Side-chain replacements in a nanobody against DNA topoisomerase IV

The target is DNA topoisomerase IV from Flavobacteriaceae, possibly a single domain of it: MKKIILLFCAFAMASCYEAKHDCTDFKTGKFVSEVTINGVKKSTTSIRTDALVIETYEGKTDTATIRWVNDCEYILQKLHPKNMAEKQAISIRILTTLEKKYTFEFGIVGSDARQKGTATQIN

The starting nanobody, numbered sequentially rather than by an antibody scheme: QLQLVESGGGLVQAGGSLRLSCTASGSAYLMGWFRQGPGKEREFVAVIRISNGETYYVDSVKGRFTISRDNAKNTLYLQMNSLKSEDTAVYYCAALPSPYSYYLYWGKGTRVTVSS

Folding the sequences together gives this model.
């Protein structure tokens, strides 16, 4: 009976370790994100710190605050919104992770409408 | 509330060096530099995490510019080496007071002109 207990403990330890580590690996760094909006694929490069995201899209720079509400979900708020729609905060939830890549869903905070995208951490 | 005062701008020849300073009226969580060139939108240059010194740079300045801080003086620096005409801009100091802030504080800017 002692041999069965040892096998069970080893299995449980592996499961706990991997679940927490995946999302937290993406808290900071450089990223390329891709989303499809109205059938058009858009790609953005960003520098992510623990409190700010600096985004570059087609040579133009924009800045947002970032706040993690849990290990896998964060909120972006643009610092210099160009219109009323950009004043709304965006919720991002990481769905899957693999190596340097994650998939996510995003939408305006308080809205049921969600869109999906991918992000790749680069150096 | 948080006051930021830049200094050290001026006229410099291409290939030259210049050091900008920014004195803050209190401590901040993140501090950084942005710049606005003639006819351009304001762009990010560099940021530093005040507590641990971790830094981030826009690619166009990597290896030429160095951001640093003196926490005892509440002063932020930008050392600019190997300056190019493309670096001509008004440079703005910016600060995020806490990790939970939703706004940056800004200085009034200091002008840097790089001539050939």
């Amino acid at each position: 009976m002692k041999k069965i207990i040892l096998l069970f403990c080893a299995f449980a330890m592996a499961s706990c370790y991997e679940a927490k580590h995946d999302c937290t690996d993406f808290k900071t760094g450089k990223f390329v994100s891709e989303v499809t909006i109205n059938g058009v694929k858009k790609s953005t490069t960003s520098i992510r710190t623990d409190a700010l995201v600096i985004e570059t899209y087609e040579g133009k720079t924009d800045t947002a605050t970032i706040r993690w509400v849990n290990d896998c979900e964060y909120i972006l708020q643009k610092l210099h919104p160009k219109n009323m729609a950009e004043k709304q905060a965006i919720s991002i939830r990481i769905l899957t992770t693999l190596e340097k890549k994650y998939t996510f869903e995003f939408g305006i905070v308080g809205s049921d409408a969600r869109q999906k995208g991918t992000a790749t951490q680069i150096n | 509330q948080l006051q930021l005062v830049e200094s050290g701008g001026g006229l410099v020849q291409a290939g030259g060096s210049l050091r900008l300073s920014c004195t803050a009226s209190g401590s901040a969580y993140l501090m950084g530099w942005f710049r606005q060139g003639p006819g351009k939108e304001r762009e990010f240059v560099a940021v530093i995490r005040i507590s641990n010194g971790e830094t981030y740079y826009v690619d166009s300045v990597k290896g030429r510019f160095t951001i640093s801080r003196d926490n005892a003086k509440n002063t932020l620096y930008l050392q600019m080496n190997s300056l190019k005409s493309e670096d001509t801009a008004v440079y703005y100091c910016a600060a995020l007071p806490s990790p939970y802030s939703y706004y940056l504080y800004w200085g009034k800017g200091t002008r840097v002109t790089v001539s050939s």

All structures and binding effects here are computer predictions, not measurements.

1. What do Arg49Pro, Tyr56Lys and Tyr102Arg do to the starting design? Binder Arg49 forms a salt bridge with target Asp50, Tyr56 rests on target Ile47 and Thr49, and Tyr102 meets target Gln77. The candidate is disfavored by the calculation, so the start remains the current lead. It has no reliable placement on the target, leaving no contacts to show which replacement is responsible.

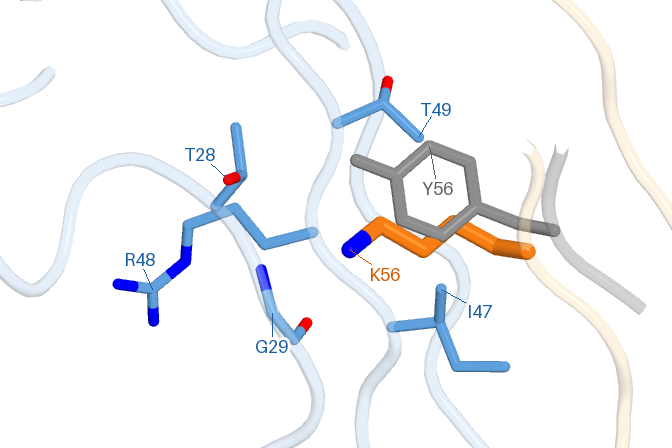
Binder Tyr56Lys near target Ile47 and Thr49, with the old side chain gray, the new one orange and target residues blue. These views use one predicted model apiece and draw its polar contacts as dashes; the discussion ignores those that don't recur across predictions.

2. How do Leu30Glu, Arg49Val and Tyr100Asn fare? Binder Leu30 lies against target Ala51 and Leu52, Arg49 pairs with target Asp50, and Tyr100 has no lasting contact. This candidate comes out far ahead in the prediction and becomes the current lead. Glu30 hydrogen-bonds to target Thr49 and the backbone of target Asp50 and Ala51, Val49 fits against target Thr28 and Thr49, and Asn100 stays unengaged. Binder Phe44 gains a backbone hydrogen bond to target Thr61, while binder Tyr29 loses its bond to target Asp50. The glutamate's bonds may outweigh both the lost salt bridge and the nearby negative charge, although no replacement is tested alone.

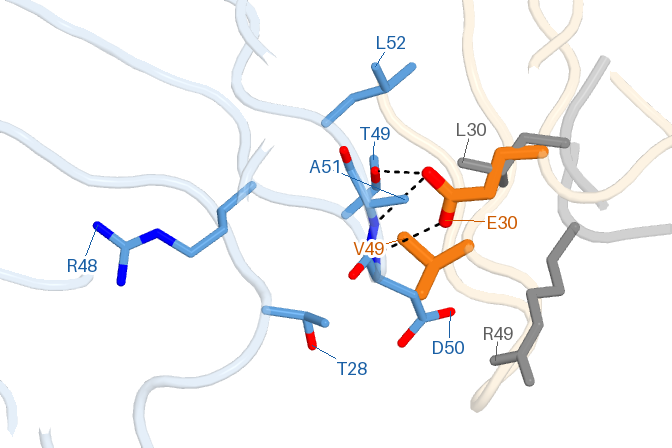
Binder Leu30Glu and Arg49Val beside target Thr28, Thr49, Asp50 and Ala51.

3. What follows from Glu30Leu, Val49Ile and Tyr102Glu? Binder Glu30 bonds to the target's Thr49–Ala51 loop, Val49 contacts target Thr28 and Thr49, and Tyr102 grazes target Gln77 and Leu79. The calculation strongly disfavors the candidate and cannot place it with confidence. Leucine's side chain makes no hydrogen bonds, so losing the hold on that loop is a plausible cause.

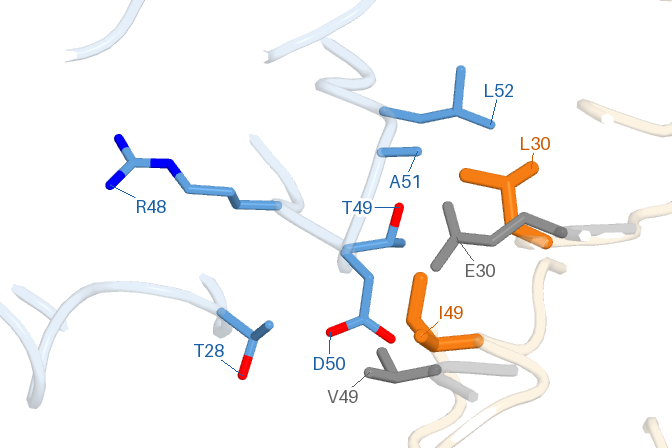
Binder Glu30Leu and Val49Ile, overlaid on the earlier design's pose, near target Thr28, Thr49 and Asp50.

4. What happens with Tyr29Trp, Val49His and Tyr103Met? Binder Tyr29 covers target Asp50 and Ala51, Val49 sits against target Thr28 and Thr49, and Tyr103 brushes target Leu79. The result is computed to be highly unfavorable. No dependable complex emerges, so crowding of the target loop by the larger tryptophan and histidine is only a guess.

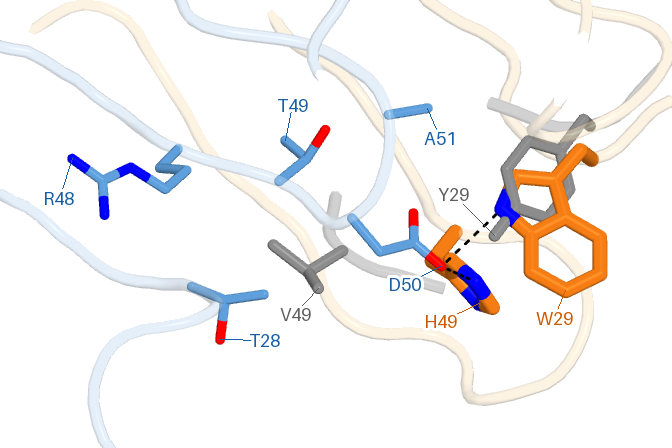
Binder Val49His and Tyr29Trp with target Thr28, Thr49, Asp50 and Ala51.

5. Where do Tyr29Ala, Asn52Gln and Tyr56Thr leave the design? Binder Tyr29 leans on target Asp50 and Ala51, Asn52 hydrogen-bonds to target Thr28, and Tyr56 spans target Gly29, Lys30 and Ile47. The candidate comes out far behind in the prediction. Its position on the target is uncertain, perhaps because removing two aromatic rings takes away too much contact surface.

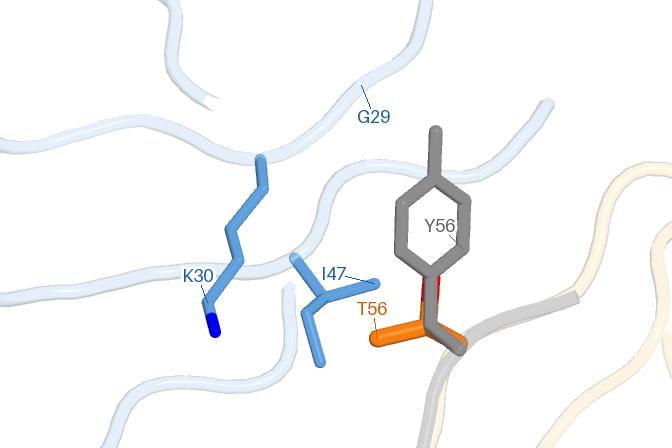
Binder Tyr56Thr, superimposed on the earlier design's pose, beside target Gly29, Lys30 and Ile47.

6. What about Glu30Tyr, Tyr56Asp and Tyr103Phe? Binder Glu30 holds the target's Thr49–Ala51 loop, Tyr56 covers target Gly29, Lys30 and Ile47, and Tyr103 just reaches target Leu79. These replacements are heavily disfavored by the calculation, which finds no clear binding mode. Tyrosine probably cannot reproduce the glutamate's bonds, and a short, charged aspartate is a poor partner for nonpolar target Ile47.

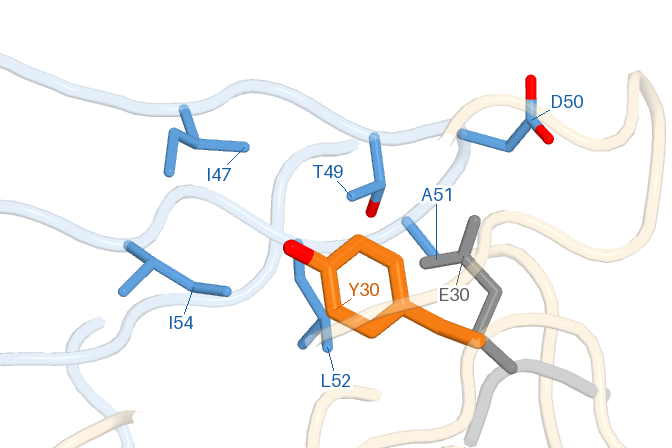
Binder Glu30Tyr, laid over the earlier design's pose, near target Thr49, Asp50, Ala51 and Leu52.

7. How does the design respond to Ser51Thr, Ser101Trp and Tyr103Ala? Binder Ser51 hydrogen-bonds to target Asp50 through both backbone and side chain, while Ser101 and Tyr103 skim target Thr65 and Leu79, respectively. It falls far behind in the prediction, with no trustworthy arrangement. Threonine's extra methyl or tryptophan's bulk might interfere, but there are no contacts to settle the matter.

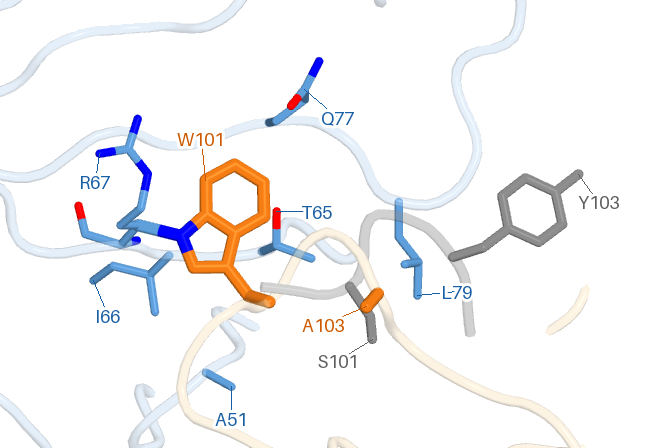
Binder Ser101Trp and Tyr103Ala near target Thr65, Arg67, Gln77 and Leu79.

8. What is the effect of Ile50Trp, Pro97Ser and Tyr102Asp? The backbone of binder Ile50 bonds to target Asp50, Pro97 has no consistent partner, and Tyr102 grazes target Gln77 and Leu79. The combination is computed to be favorable, and all three replacements enter the current lead. Trp50 only brushes target Asp50, Ser97 remains unengaged, and Asp102 lightly meets target Thr65, Arg67 and Leu79. Attraction between that aspartate and the arginine may help, though such faint contacts explain little.

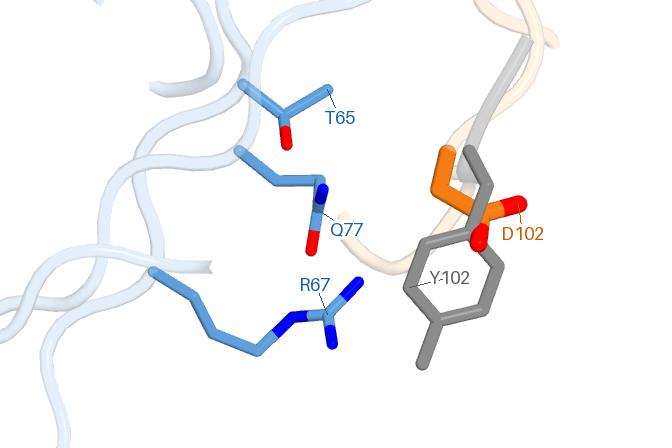
Binder Tyr102Asp beside target Thr65, Arg67 and Gln77.

9. How do Val47Ile, Ser51Glu and Leu96Gly compare with the current lead? Binder Val47 touches target Thr49 and Ile54, Ser51 bonds to target Asp50, and Leu96 rests on target Ala51 and Leu52. They are strongly disfavored by the calculation, and the complex is poorly defined. One likely problem is that Glu51 puts a negative charge where a hydroxyl had partnered the target's aspartate.

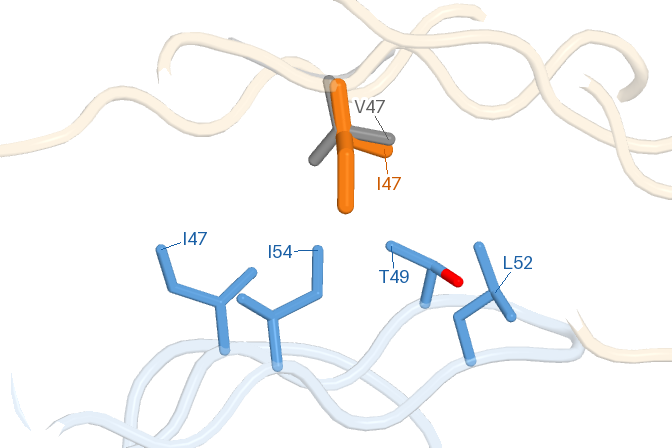
Binder Val47Ile, overlaid on the earlier design's pose, among target Ile47, Thr49, Leu52 and Ile54.

10. What comes of Ala28Thr, Glu30Leu and Val49Phe? Binder Ala28 makes no regular contact, Glu30 bonds to the target's Thr49–Ala51 loop, and Val49 adjoins target Thr49. The prediction puts this candidate far behind and gives it no settled position. Leucine would forfeit the loop bonds, and phenylalanine may be too large for the valine's place.

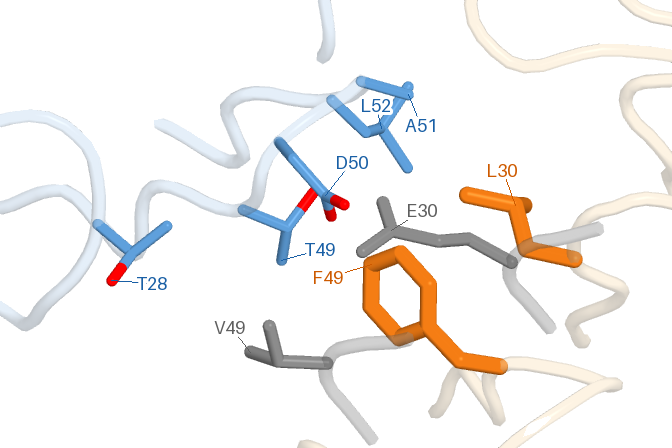
Binder Glu30Leu and Val49Phe with target Thr28, Thr49, Asp50 and Ala51.

11. What if Glu30Tyr, Ser51Asp and Leu96Tyr are combined? Binder Glu30 and Ser51 both hydrogen-bond to the target loop around Asp50, and Leu96 contacts target Ala51 and Leu52. The set is computed to be very unfavorable, with no convincing fit. It probably disturbs both polar attachments, with binder Asp51 also facing a like charge on target Asp50.

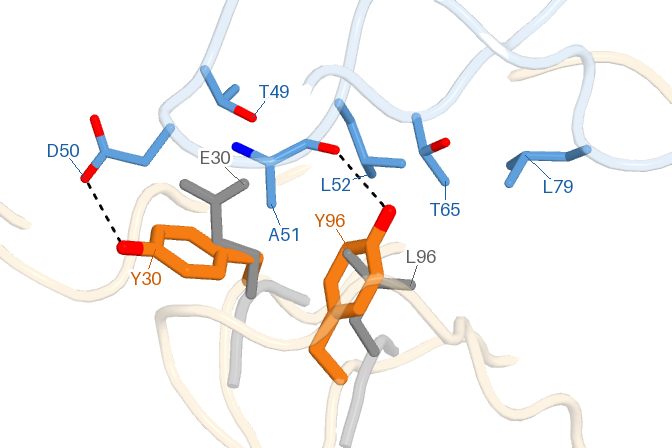
Binder Glu30Tyr and Leu96Tyr near target Thr49, Asp50, Ala51 and Leu52.

12. What do Val47Ile, Leu96Tyr and Leu104Val change? Binder Val47 meets target Thr49 and Ile54, Leu96 meets target Ala51 and Leu52, and Leu104 lies on target Leu79. The candidate comes out behind in the prediction. The nanobody shifts: its Ile47 touches target Thr49 and Leu52, Tyr96 keeps only target Ala51, and Val104 scarcely reaches target Thr65 and Leu79. Binder Phe34 gains contacts, but apparently too little to offset the shorter Val104 and losses at binder Tyr29, Phe44 and Tyr56.

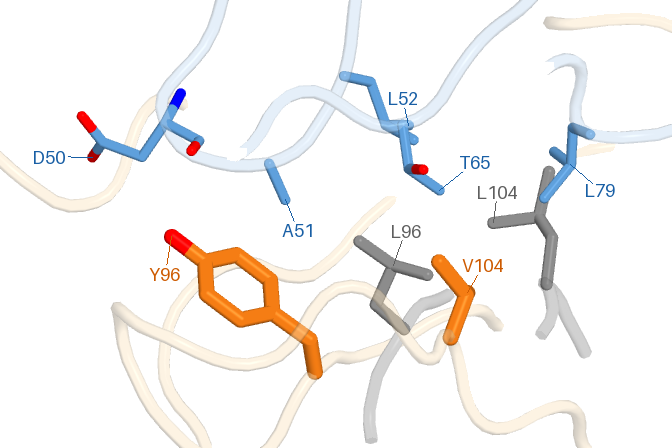
Binder Leu96Tyr and Leu104Val beside target Ala51, Leu52, Thr65 and Leu79.

13. How do Leu96Ala, Asn100Lys and Tyr103Lys turn out? Binder Leu96 sits on target Ala51 and Leu52, the Asn100 backbone bonds to target Arg67, and Tyr103 now lacks a stable contact. This candidate is favored by the calculation and becomes the current lead. Ala96 grazes target Ala51, Lys100 grazes target Arg67, and Lys103 finds no partner. The nanobody shifts, bringing its Phe34 onto target Leu52 and Thr63 and its Glu30 onto target Ala51, while its Tyr29, Phe44 and Val47 give up some packing. Since the new side chains touch so little, the benefit may come from this reseating.

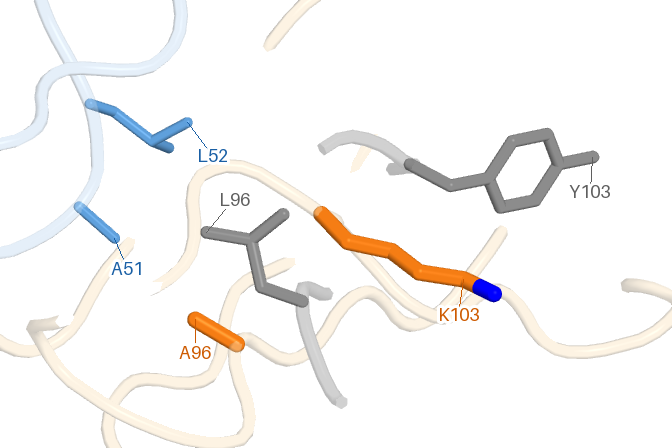
Binder Leu96Ala and Tyr103Lys with target Ala51 and Leu52.

14. What results from Tyr29Lys, Glu30Leu and Val49Ile? Binder Tyr29 rests on target Asp50, Glu30 bonds to the target's Thr49–Ala51 loop, and Val49 touches target Thr49. The change is computed to be strongly unfavorable. Ile49 keeps the valine's contact, but Lys29 only skims the loop, and Leu30 lies on target Ala51 and Leu52 without hydrogen bonds. Binder Trp50 and Ser51 also lose their bonds to target Asp50, suggesting that Glu30 helps hold its neighbors in register.

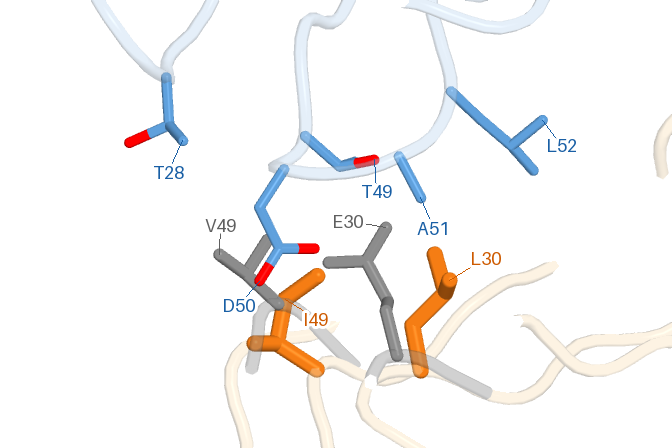
Binder Glu30Leu and Val49Ile near target Thr49, Asp50, Ala51 and Leu52.

15. Where does a candidate with Trp50Met, Tyr56Phe and Leu104Val stand? The backbone of binder Trp50 bonds to target Asp50, Tyr56 contacts target Lys30 and Ile47, and Leu104 covers target Thr65 and Leu79. It comes out far behind in the prediction. Met50 makes no lasting contact, Phe56 lies on target Ile47 and Thr49, and Val104 retains only target Leu79. Binder Ser51 also releases target Asp50, so a loosened hold on that loop may account for much of the cost.

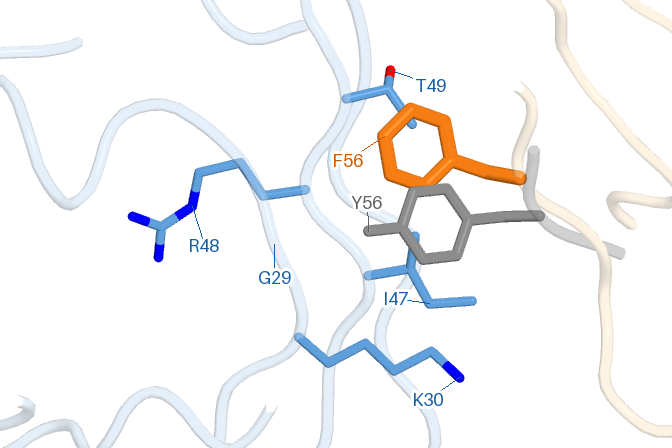
Binder Tyr56Phe beside target Lys30, Ile47 and Thr49.

16. What do Val47Ile, Ser51Arg and Tyr56Phe bring? Binder Val47 adjoins target Thr49, Ser51 bonds to target Asp50 by backbone and hydroxyl, and Tyr56 meets target Lys30 and Ile47. The calculation disfavors them. Binder Ile47 adds target Leu52, Phe56 adds target Gly29, and Arg51 stretches along target Lys27, Thr28 and Asp50, keeping the backbone bond. The extra packing seemingly does not repay the loss of serine's side-chain hydrogen bond.

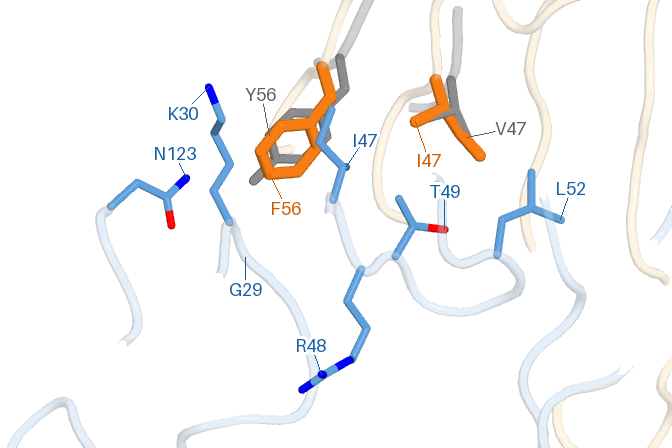
Binder Tyr56Phe and Val47Ile with target Gly29, Lys30, Ile47, Thr49 and Leu52.

17. How does the nanobody fare with Glu30Leu, Trp50Ile and Lys100Tyr? Its Glu30 side chain and Trp50 backbone bond to the target loop around Asp50, and Lys100 brushes target Arg67. The candidate is sharply disfavored by the calculation and cannot be reliably positioned. Every return to Leu30 has accompanied a large setback, which points to the glutamate's bonds, though other replacements always come along.

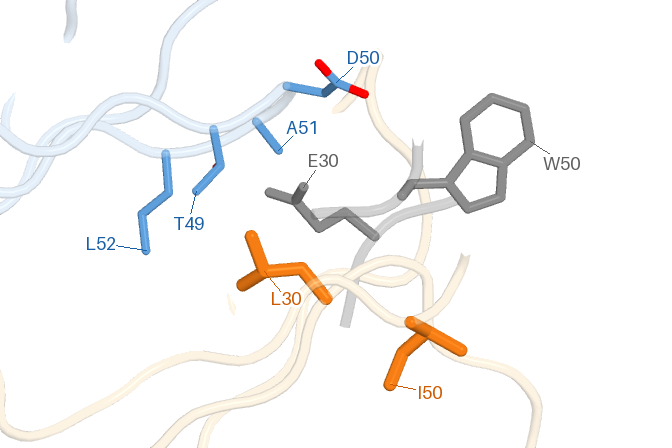
Binder Glu30Leu and Trp50Ile near target Thr49, Asp50, Ala51 and Leu52.

18. What happens after Val49Phe, Trp50Ile and Ala96Leu? Binder Val49 touches target Thr49, the Trp50 backbone bonds to target Asp50, and Ala96 just reaches target Ala51. The outcome is computed to be highly unfavorable. The nanobody moves, with Phe49 on target Thr28 and Thr49, Ile50 merely grazing target Asp50, and Leu96 back on target Ala51 and Leu52. Binder Glu30 loses its bonds to the target backbone, so the added bulk may push it out of alignment.

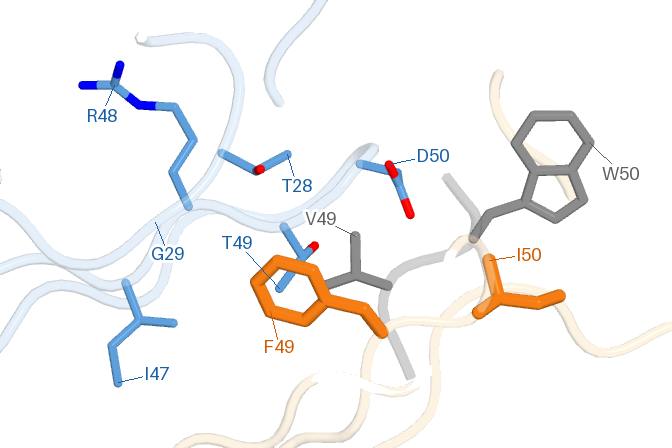
Binder Val49Phe and Trp50Ile beside target Thr28, Thr49 and Asp50.

19. What is the effect of Tyr29Arg, Asn52Arg and Ser101Lys? Binder Tyr29 lies on target Asp50, while Asn52 and Ser101 lightly touch target Thr28 and Arg67, respectively. The candidate comes out behind in the prediction. Arg29 bonds to the backbone of target Asp50 and contacts target Ala51, Arg52 forms a salt bridge with target Asp50, and Lys101 skims target Arg67. However, binder Glu30 and Val49 lose packing on the loop and Trp50 loses its backbone bond, so the new interactions may displace more useful ones.

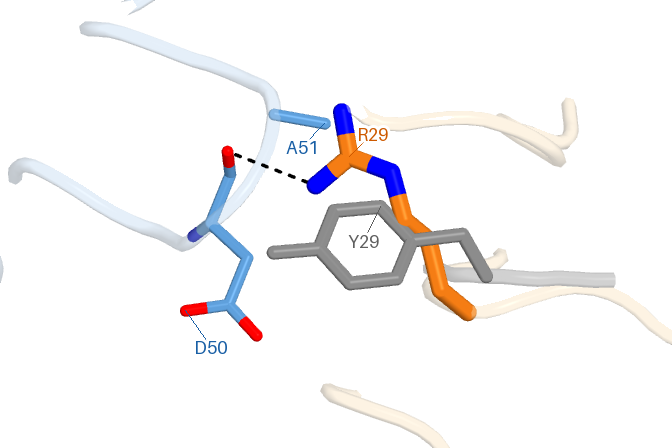
Binder Tyr29Arg with target Asp50 and Ala51.

The best design overall is candidate 13, which comes out far ahead of the start in the prediction and has a confidently modelled interface. It carries Leu30Glu, Arg49Val, Ile50Trp, Leu96Ala, Pro97Ser, Tyr100Lys, Tyr102Asp and Tyr103Lys.

Its sequence is: QLQLVESGGGLVQAGGSLRLSCTASGSAYEMGWFRQGPGKEREFVAVIVWSNGETYYVDSVKGRFTISRDNAKNTLYLQMNSLKSEDTAVYYCAAASSPKSDKLYWGKGTRVTVSS

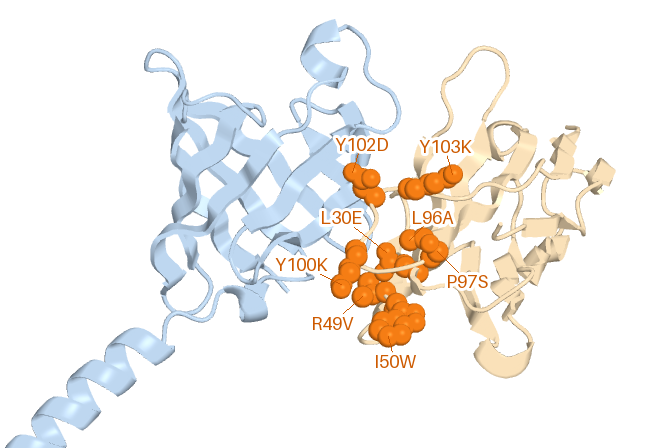
The whole final complex, with the target pale blue, the binder pale orange and side chains that differ from the start as orange spheres.

What, then, does this target want from a binder? Above all, the predictions favor hydrogen bonds to its Thr49–Ala51 loop, supplied by a glutamate at binder position 30, a serine at 51 and the backbone at 50. They favor compact side chains nearby, with valine at binder positions 47 and 49 and alanine at 96.

Around that loop, the favored design uses aromatic and nonpolar packing: binder Tyr29 on target Asp50, Phe34 on target Leu52, Thr63 and Leu79, Phe44 on target Ile54, Tyr56 on target Lys30 and Ile47, and Leu104 and Trp106 on target Leu79. Acidic binder residues add salt bridges, Asp102 with target Arg67 and Glu41 with target Lys82.

The predictions disfavor binders with leucine or tyrosine at 30, a ring at 49, a charge at 51, a nonaromatic residue at 56 or the shorter valine at 104. Nor does a salt bridge to target Asp50 ensure better predicted binding. Because the replacements always come in groups, each single-position preference remains an inference.